A nanobody against a halobacterial output domain from Natrinema

A tyrosine on one strand of the target, a halobacterial output domain-containing protein from Natrinema, lies where all three complementarity-determining regions (CDRs) of a designed nanobody meet. The structures described here are predictions, and every change in binding is computed from them rather than measured.

The target sequence is: MTRHDGTSTANSPGDGSDSEPYTARYDWDGTDLPSSSIVRTVAAVTGMEPADMRPLYDVVDAEAVDRLFTRTRGRARPERLSFRFEDCDVTVHGDGRVVVAV

The starting nanobody is: EVQLVESGGGVVQPGRSLRLSCAASGFSVIYHVLHWVRQAPGKGLEWIGNIEVDGTTNYNPSLKSLVTISRDDSTNTLYLQMNSLRAEDTAIYYCAREKFSGSRRLGLGYWGKGTLVTVSS

Modelled complex:
């Protein structure tokens, strides 16, 4: 529950886990595309709007990533794919998770 | 400039429903994690729920059957639907945007001014 972060006991000195990843969950079998999902997830973490971000295609082949995870019959979906984007470590999982760590 | 403005509060009879709005400016509601929180007179803040960037909604278990959070990209607005209102739902209702440090959630860093809901016969 995210409200427990908000209860922040003022005396949490051992908060060395400030790089905890943020995880969003999408449906590659539905209407979600990895490319837009990456942008949405990184926007939340960085506080940026997409218009202020670098184009995703500067760092990955966005169309290829979309094909890999929203695949047609006959091809296996990767378990995960990782890359850096906007100073974040981004991992796209076959199960629908987009995990962003800084 | 990030701004959040709540509206739709007022005096409402017990048992009625009410929808609150939170108009966002300076950012798009679909790219950020947004929350509803309330504060009843003389009490602390009570978390109502949130909507994640992926559209997943999470609710305070004590309120889950009574509230629904949604958002509308075309009007850049966050909503709180409240049903079967009771006197104990009298509170100032706030919307807020989550703030991150790196990828770690820091809590609610941007708040609206609140809108007062009074449930009274």
């Amino acid at each position: 529950m995210t409200r427990h972060d908000g209860t922040s006991t003022a005396n949490s000195p051992g908060d060395g886990s400030d790089s905890e990843p943020y995880t969003a969950r999408y449906d590659w079998d539905g209407t979600d595309l990895p490319s837009s999902s990456i942008v949405r997830t990184v926007a939340a973490v960085t506080g940026m709007e997409p218009a202020d971000m670098r184009p995703l295609y500067d760092v990955v082949d966005a169309e290829a990533v979309d094909r890999l995870f929203t695949r047609t019959r006959g091809r296996a979906r990767p378990e995960r794919l990782s890359f850096r984007f906007e100073d974040c470590d981004v991992t796209v999982h076959g199960d629908g998770r987009v995990v962003v760590a800084v | 400039e990030v701004q959040l403005v709540e509206s739709g509060g007022g005096v409402v009879q017990p048992g009625r429903s009410l929808r609150l709005s939170c108009a966002a400016s300076g950012f798009s509601v679909i790219y950020h994690v947004l929350h509803w929180v309330r504060q009843a007179p003389g009490k602390g803040l009570e978390w109502i729920g949130n909507i994640e960037v992926d559209g997943t909604t999470n609710y305070n278990p004590s309120l889950k059957s009574l509230v629904t959070i949604s958002r509308d990209d075309s009007t850049n607005t966050l909503y709180l639907q409240m049903n079967s209102l009771r006197a104990e739902d009298t509170a100032i209702y706030y919307c807020a945007r989550e703030k991150f440090s790196g990828s770690r959630r820091l809590g609610l860093g941007y708040w609206g001014k609140g809108t007062l809901v009074t449930v009274s016969s």

Numbering is sequential along each chain and follows no antibody scheme. The tyrosine is target Y22, and nearby lies a largely helical stretch from target R40 to P50. Each candidate carries one substitution in the binder and is compared with the parent sequence, the best design up to that point.

The first candidate changes F to Y at position 100, in CDR3, and predicted affinity falls sharply. Binder F100 rests against target Y22, A44 and V45, whereas the variant cannot be placed reliably. The added hydroxyl probably crowds this mostly nonpolar patch, or gives up water without finding a hydrogen-bond partner.

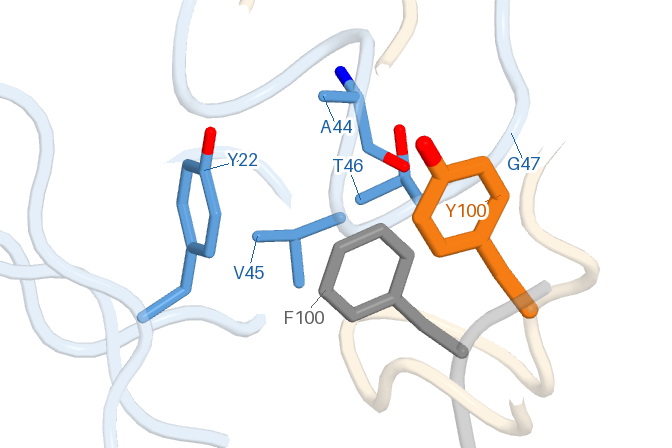
F to Y at position 100, overlaid on the parent pose near target Y22, A44 and V45, with the old side chain gray, the new orange and target residues blue. Here and below, any dashes link polar atoms that lie close in one sampled model; the text goes by what most predictions agree on, which may be fewer bonds.

In CDR1, Y to F at position 31 weakens the modelled interaction. Binder Y31 lies against target R40, A43 and P50 and shares a backbone hydrogen bond with A44. Phenylalanine could in principle do the same, and its pose is uncertain, so the contacts leave the value of the hydroxyl unexplained.

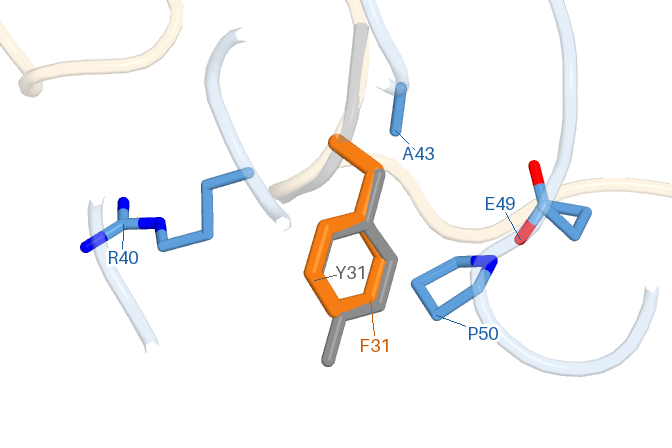
Y to F at position 31, beside target R40, A43 and P50.

Changing H to A at position 32 is predicted to be damaging. This CDR1 histidine touches target G47 and hydrogen-bonds to E49. No dependable pose emerges for alanine, but a methyl group cannot supply that bond, which may account for the loss.

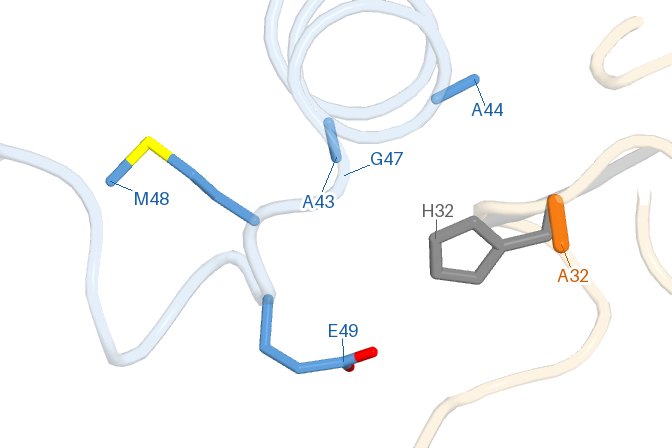
H to A at position 32, near target G47 and E49.

With S to I at position 28, also in CDR1, the nanobody is less likely to bind, by the model. Binder S28 engages target E49 through both backbone and side-chain hydrogen bonds. The variant's placement is unclear, though a branched hydrocarbon is presumably a poorer neighbour for a carboxylate than a small hydroxyl.

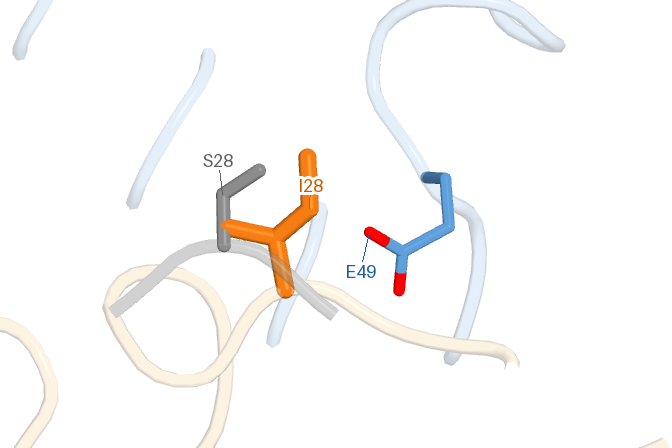
S to I at position 28, beside target E49.

For N to D at position 50, in CDR2, the predicted effect is strongly negative. Binder N50 has no persistent contact with the target, and the variant has no reliable pose. The contacts offer no explanation, although a new negative charge close to binder E52 could disturb the loop.

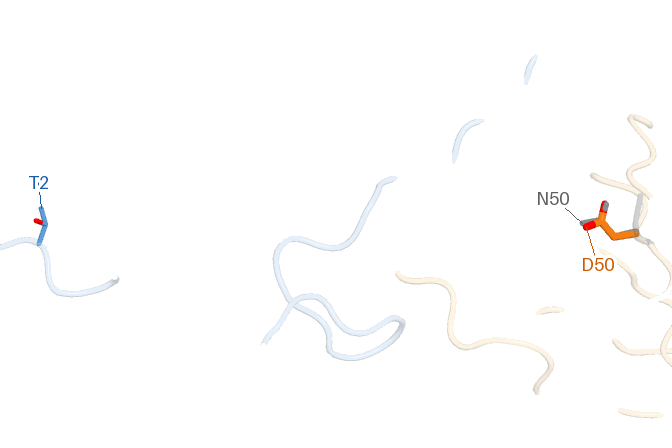
N to D at position 50, with target T2.

The substitution of R to H at position 105, in CDR3, makes the modelled interaction much weaker. Binder R105 lies against target Y22, and histidine yields no trustworthy arrangement. The shorter side chain may lack the reach that lets arginine lay its flat, charged end against an aromatic ring.

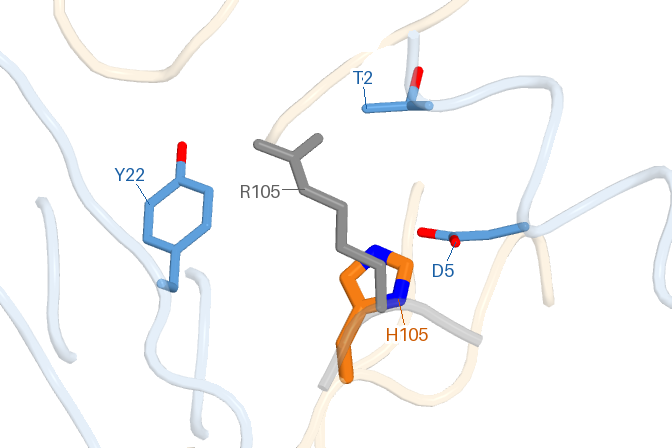
R to H at position 105, overlaid on the parent pose near target T2, D5 and Y22.

On changing I to R at position 30, in CDR1, predicted affinity falls. Binder I30 only grazes target R40. Repulsion between the arginines is a plausible cause, but the variant's pose is too uncertain to show it.

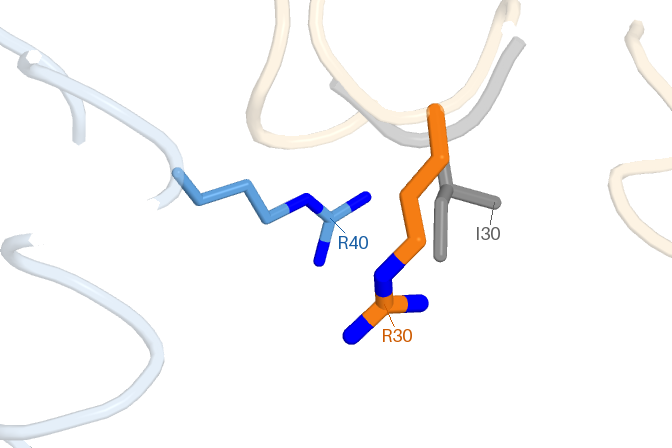
I to R at position 30, near target R40.

The next candidate changes S to G at position 103, in CDR3, and predicted affinity rises sharply. Binder S103 hydrogen-bonds to the backbone of target E20 and touches P21 and A101. With glycine the nanobody shifts, and G103 instead forms a backbone-to-backbone hydrogen bond with target Y22. Glycine allows conformations that are costly for other residues, which may let the loop approach the strand more comfortably. This candidate becomes the parent sequence.

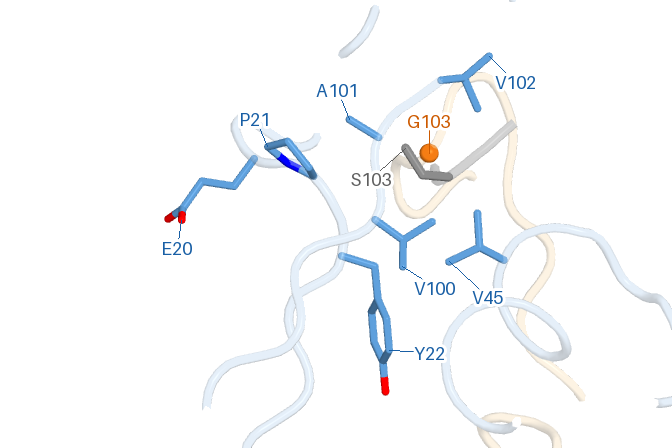
S to G at position 103, among target E20, P21, Y22 and A101.

Further along CDR3, L to P at position 108 is predicted to be advantageous. Neither residue keeps a contact with the target, but the pose adjusts and binder V53 comes to rest on target A44. The benefit is probably indirect, with proline restricting the loop's shape. P108 joins G103 in the parent sequence.

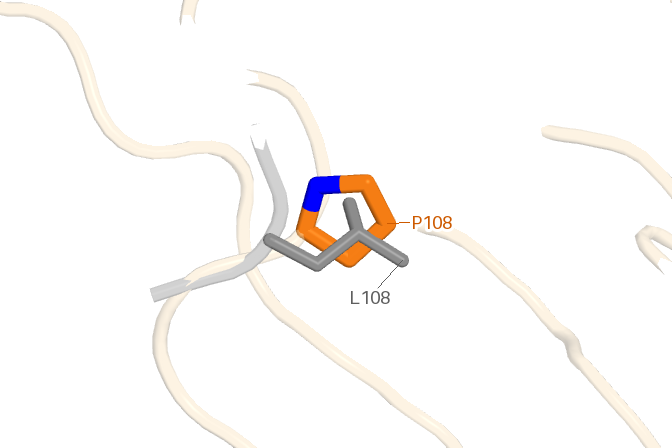
L to P at position 108, with the earlier binder overlaid on the new pose and no target residue near enough to draw.

With R to A at position 105, the predicted effect is strongly negative. Arginine still leans on target Y22 in the parent sequence, while the alanine variant cannot be positioned with confidence. Together with the histidine result, this suggests a need for arginine's length, its charge or both.

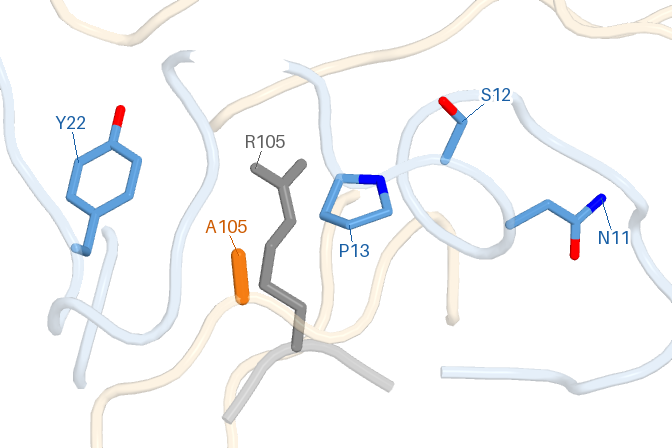
R to A at position 105, near target N11, S12, P13 and Y22.

The change of F to Y at position 100 recurs in the new parent sequence, and the modelled interaction gets far weaker. Phenylalanine's fit against target Y22, A44 and V45 again gives way to an uncertain pose. The patch appears to disfavour the hydroxyl with either version of CDR3.

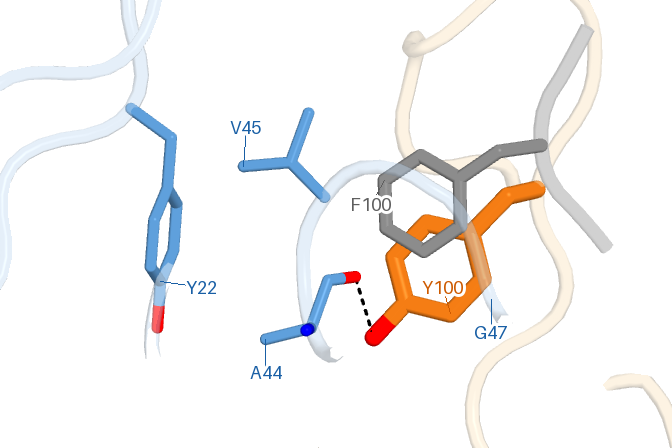
F to Y at position 100, beside target Y22, A44 and V45.

A candidate with N to F at position 58, in CDR2, is less likely to bind, by the model. Binder N58 has no lasting target contact, whereas F58 and the framework residue W47 both meet target H4 in a shifted pose. The added packing does not explain the decline, and may come at the expense of the overall fit.

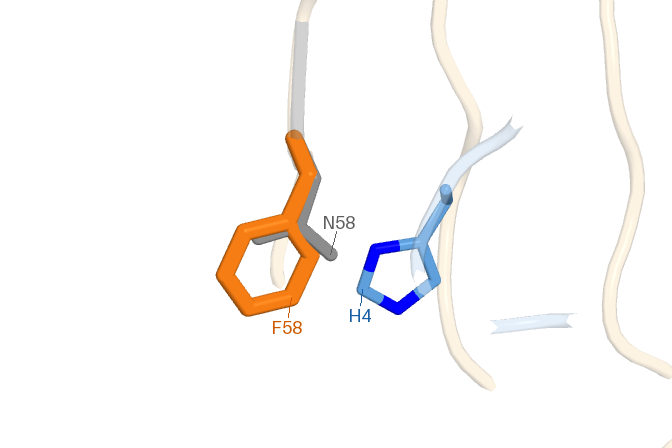
N to F at position 58, near target H4, with the earlier binder overlaid on the new pose.

Changing E to G at position 52, in the same loop, is predicted to be severely damaging. Binder E52 hydrogen-bonds to target Y22, which glycine scarcely reaches. The pose also moves, and binder V53 parts from target A44. The glutamate probably helps both to hold the tyrosine and to seat CDR2.

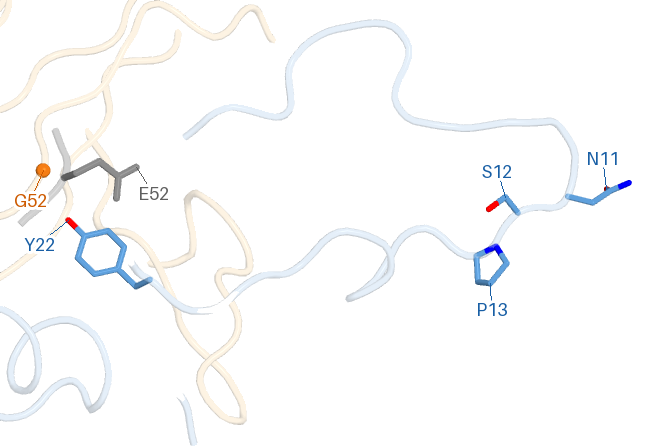
E to G at position 52, near target N11, S12, P13 and Y22.

Nearby, D to W at position 54 is predicted to be tolerated, with essentially no change. Binder D54 lies along target A24, R25 and Y26 and hydrogen-bonds to the R25 backbone. Tryptophan extends the packing to target Y22 and T23 but loses that bond, and binder V53 leaves target A44. Gains and losses seem to cancel, and the parent sequence keeps D54.

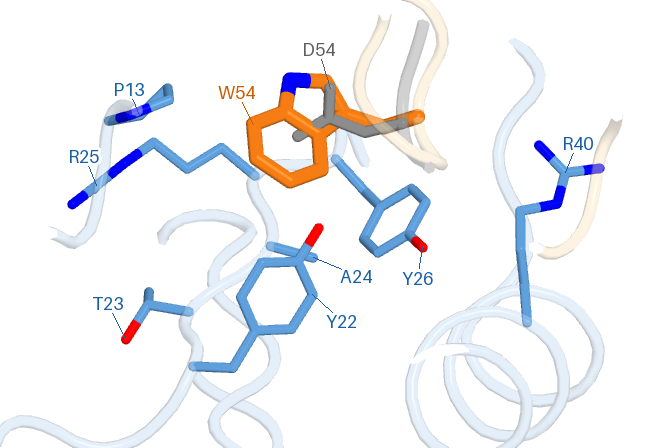
D to W at position 54, along target Y22 to Y26.

With F to W at position 27, in CDR1, the modelled interaction gets stronger. Binder F27 only brushes target E49, while W27 settles against it as the pose shifts. The larger ring probably adds useful surface around a glutamate already held by binder S28 and H32. W27 is carried forward.

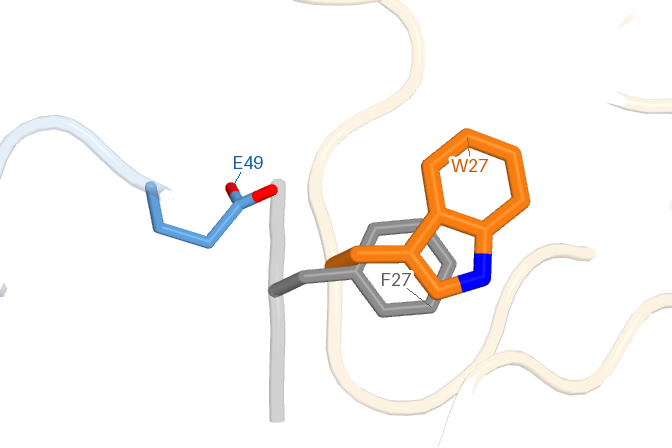
F to W at position 27, beside target E49.

For Y to M at position 31, predicted affinity falls steeply. Methionine retains the contacts with target R40 and P50 and the backbone bond to A44, but loses A43. In the altered pose the backbone of binder I30 gains a hydrogen bond to target R40, while binder W27 and S28 both lose their hold on target E49. Since phenylalanine also falls short, the whole tyrosine side chain may be needed to align CDR1.

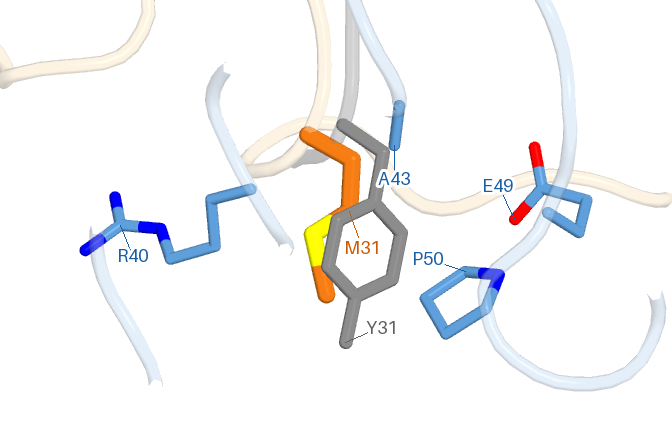
Y to M at position 31, among target R40, A43, E49 and P50.

The best design overall combines F to W at position 27, S to G at position 103 and L to P at position 108. Its predicted affinity is far above that of the starting nanobody, and its interface is modelled with confidence.

Its sequence is: EVQLVESGGGVVQPGRSLRLSCAASGWSVIYHVLHWVRQAPGKGLEWIGNIEVDGTTNYNPSLKSLVTISRDDSTNTLYLQMNSLRAEDTAIYYCAREKFSGGRRLGPGYWGKGTLVTVSS

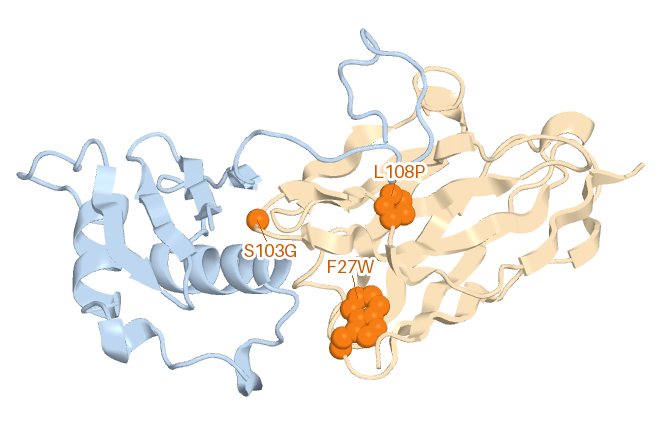
The whole final complex, with the target pale blue, the binder pale orange and the side chains that differ from the start as orange spheres.

The predictions favour a binder that surrounds target Y22, with packing from V33, V53, F100 and the long side chain of R105, and a hydrogen bond from E52. Along the helical stretch they favour tyrosine at binder position 31, while target E49 is best served by a broad ring at position 27 and hydrogen-bonding side chains at 28 and 32. Glycine at 103 and proline at 108 probably act through the shape of CDR3, since neither keeps a steady target contact in the final complex. Position 54 accepts either aspartate or tryptophan.

By the same predictions, a binder should avoid a hydroxyl on the ring at position 100, shorter side chains at 52 or 105, and the loss of polar partners for target E49. Arginine at 30, aspartate at 50 and phenylalanine at 58 are also disfavoured, even though the residues they replace make little or no contact with the target.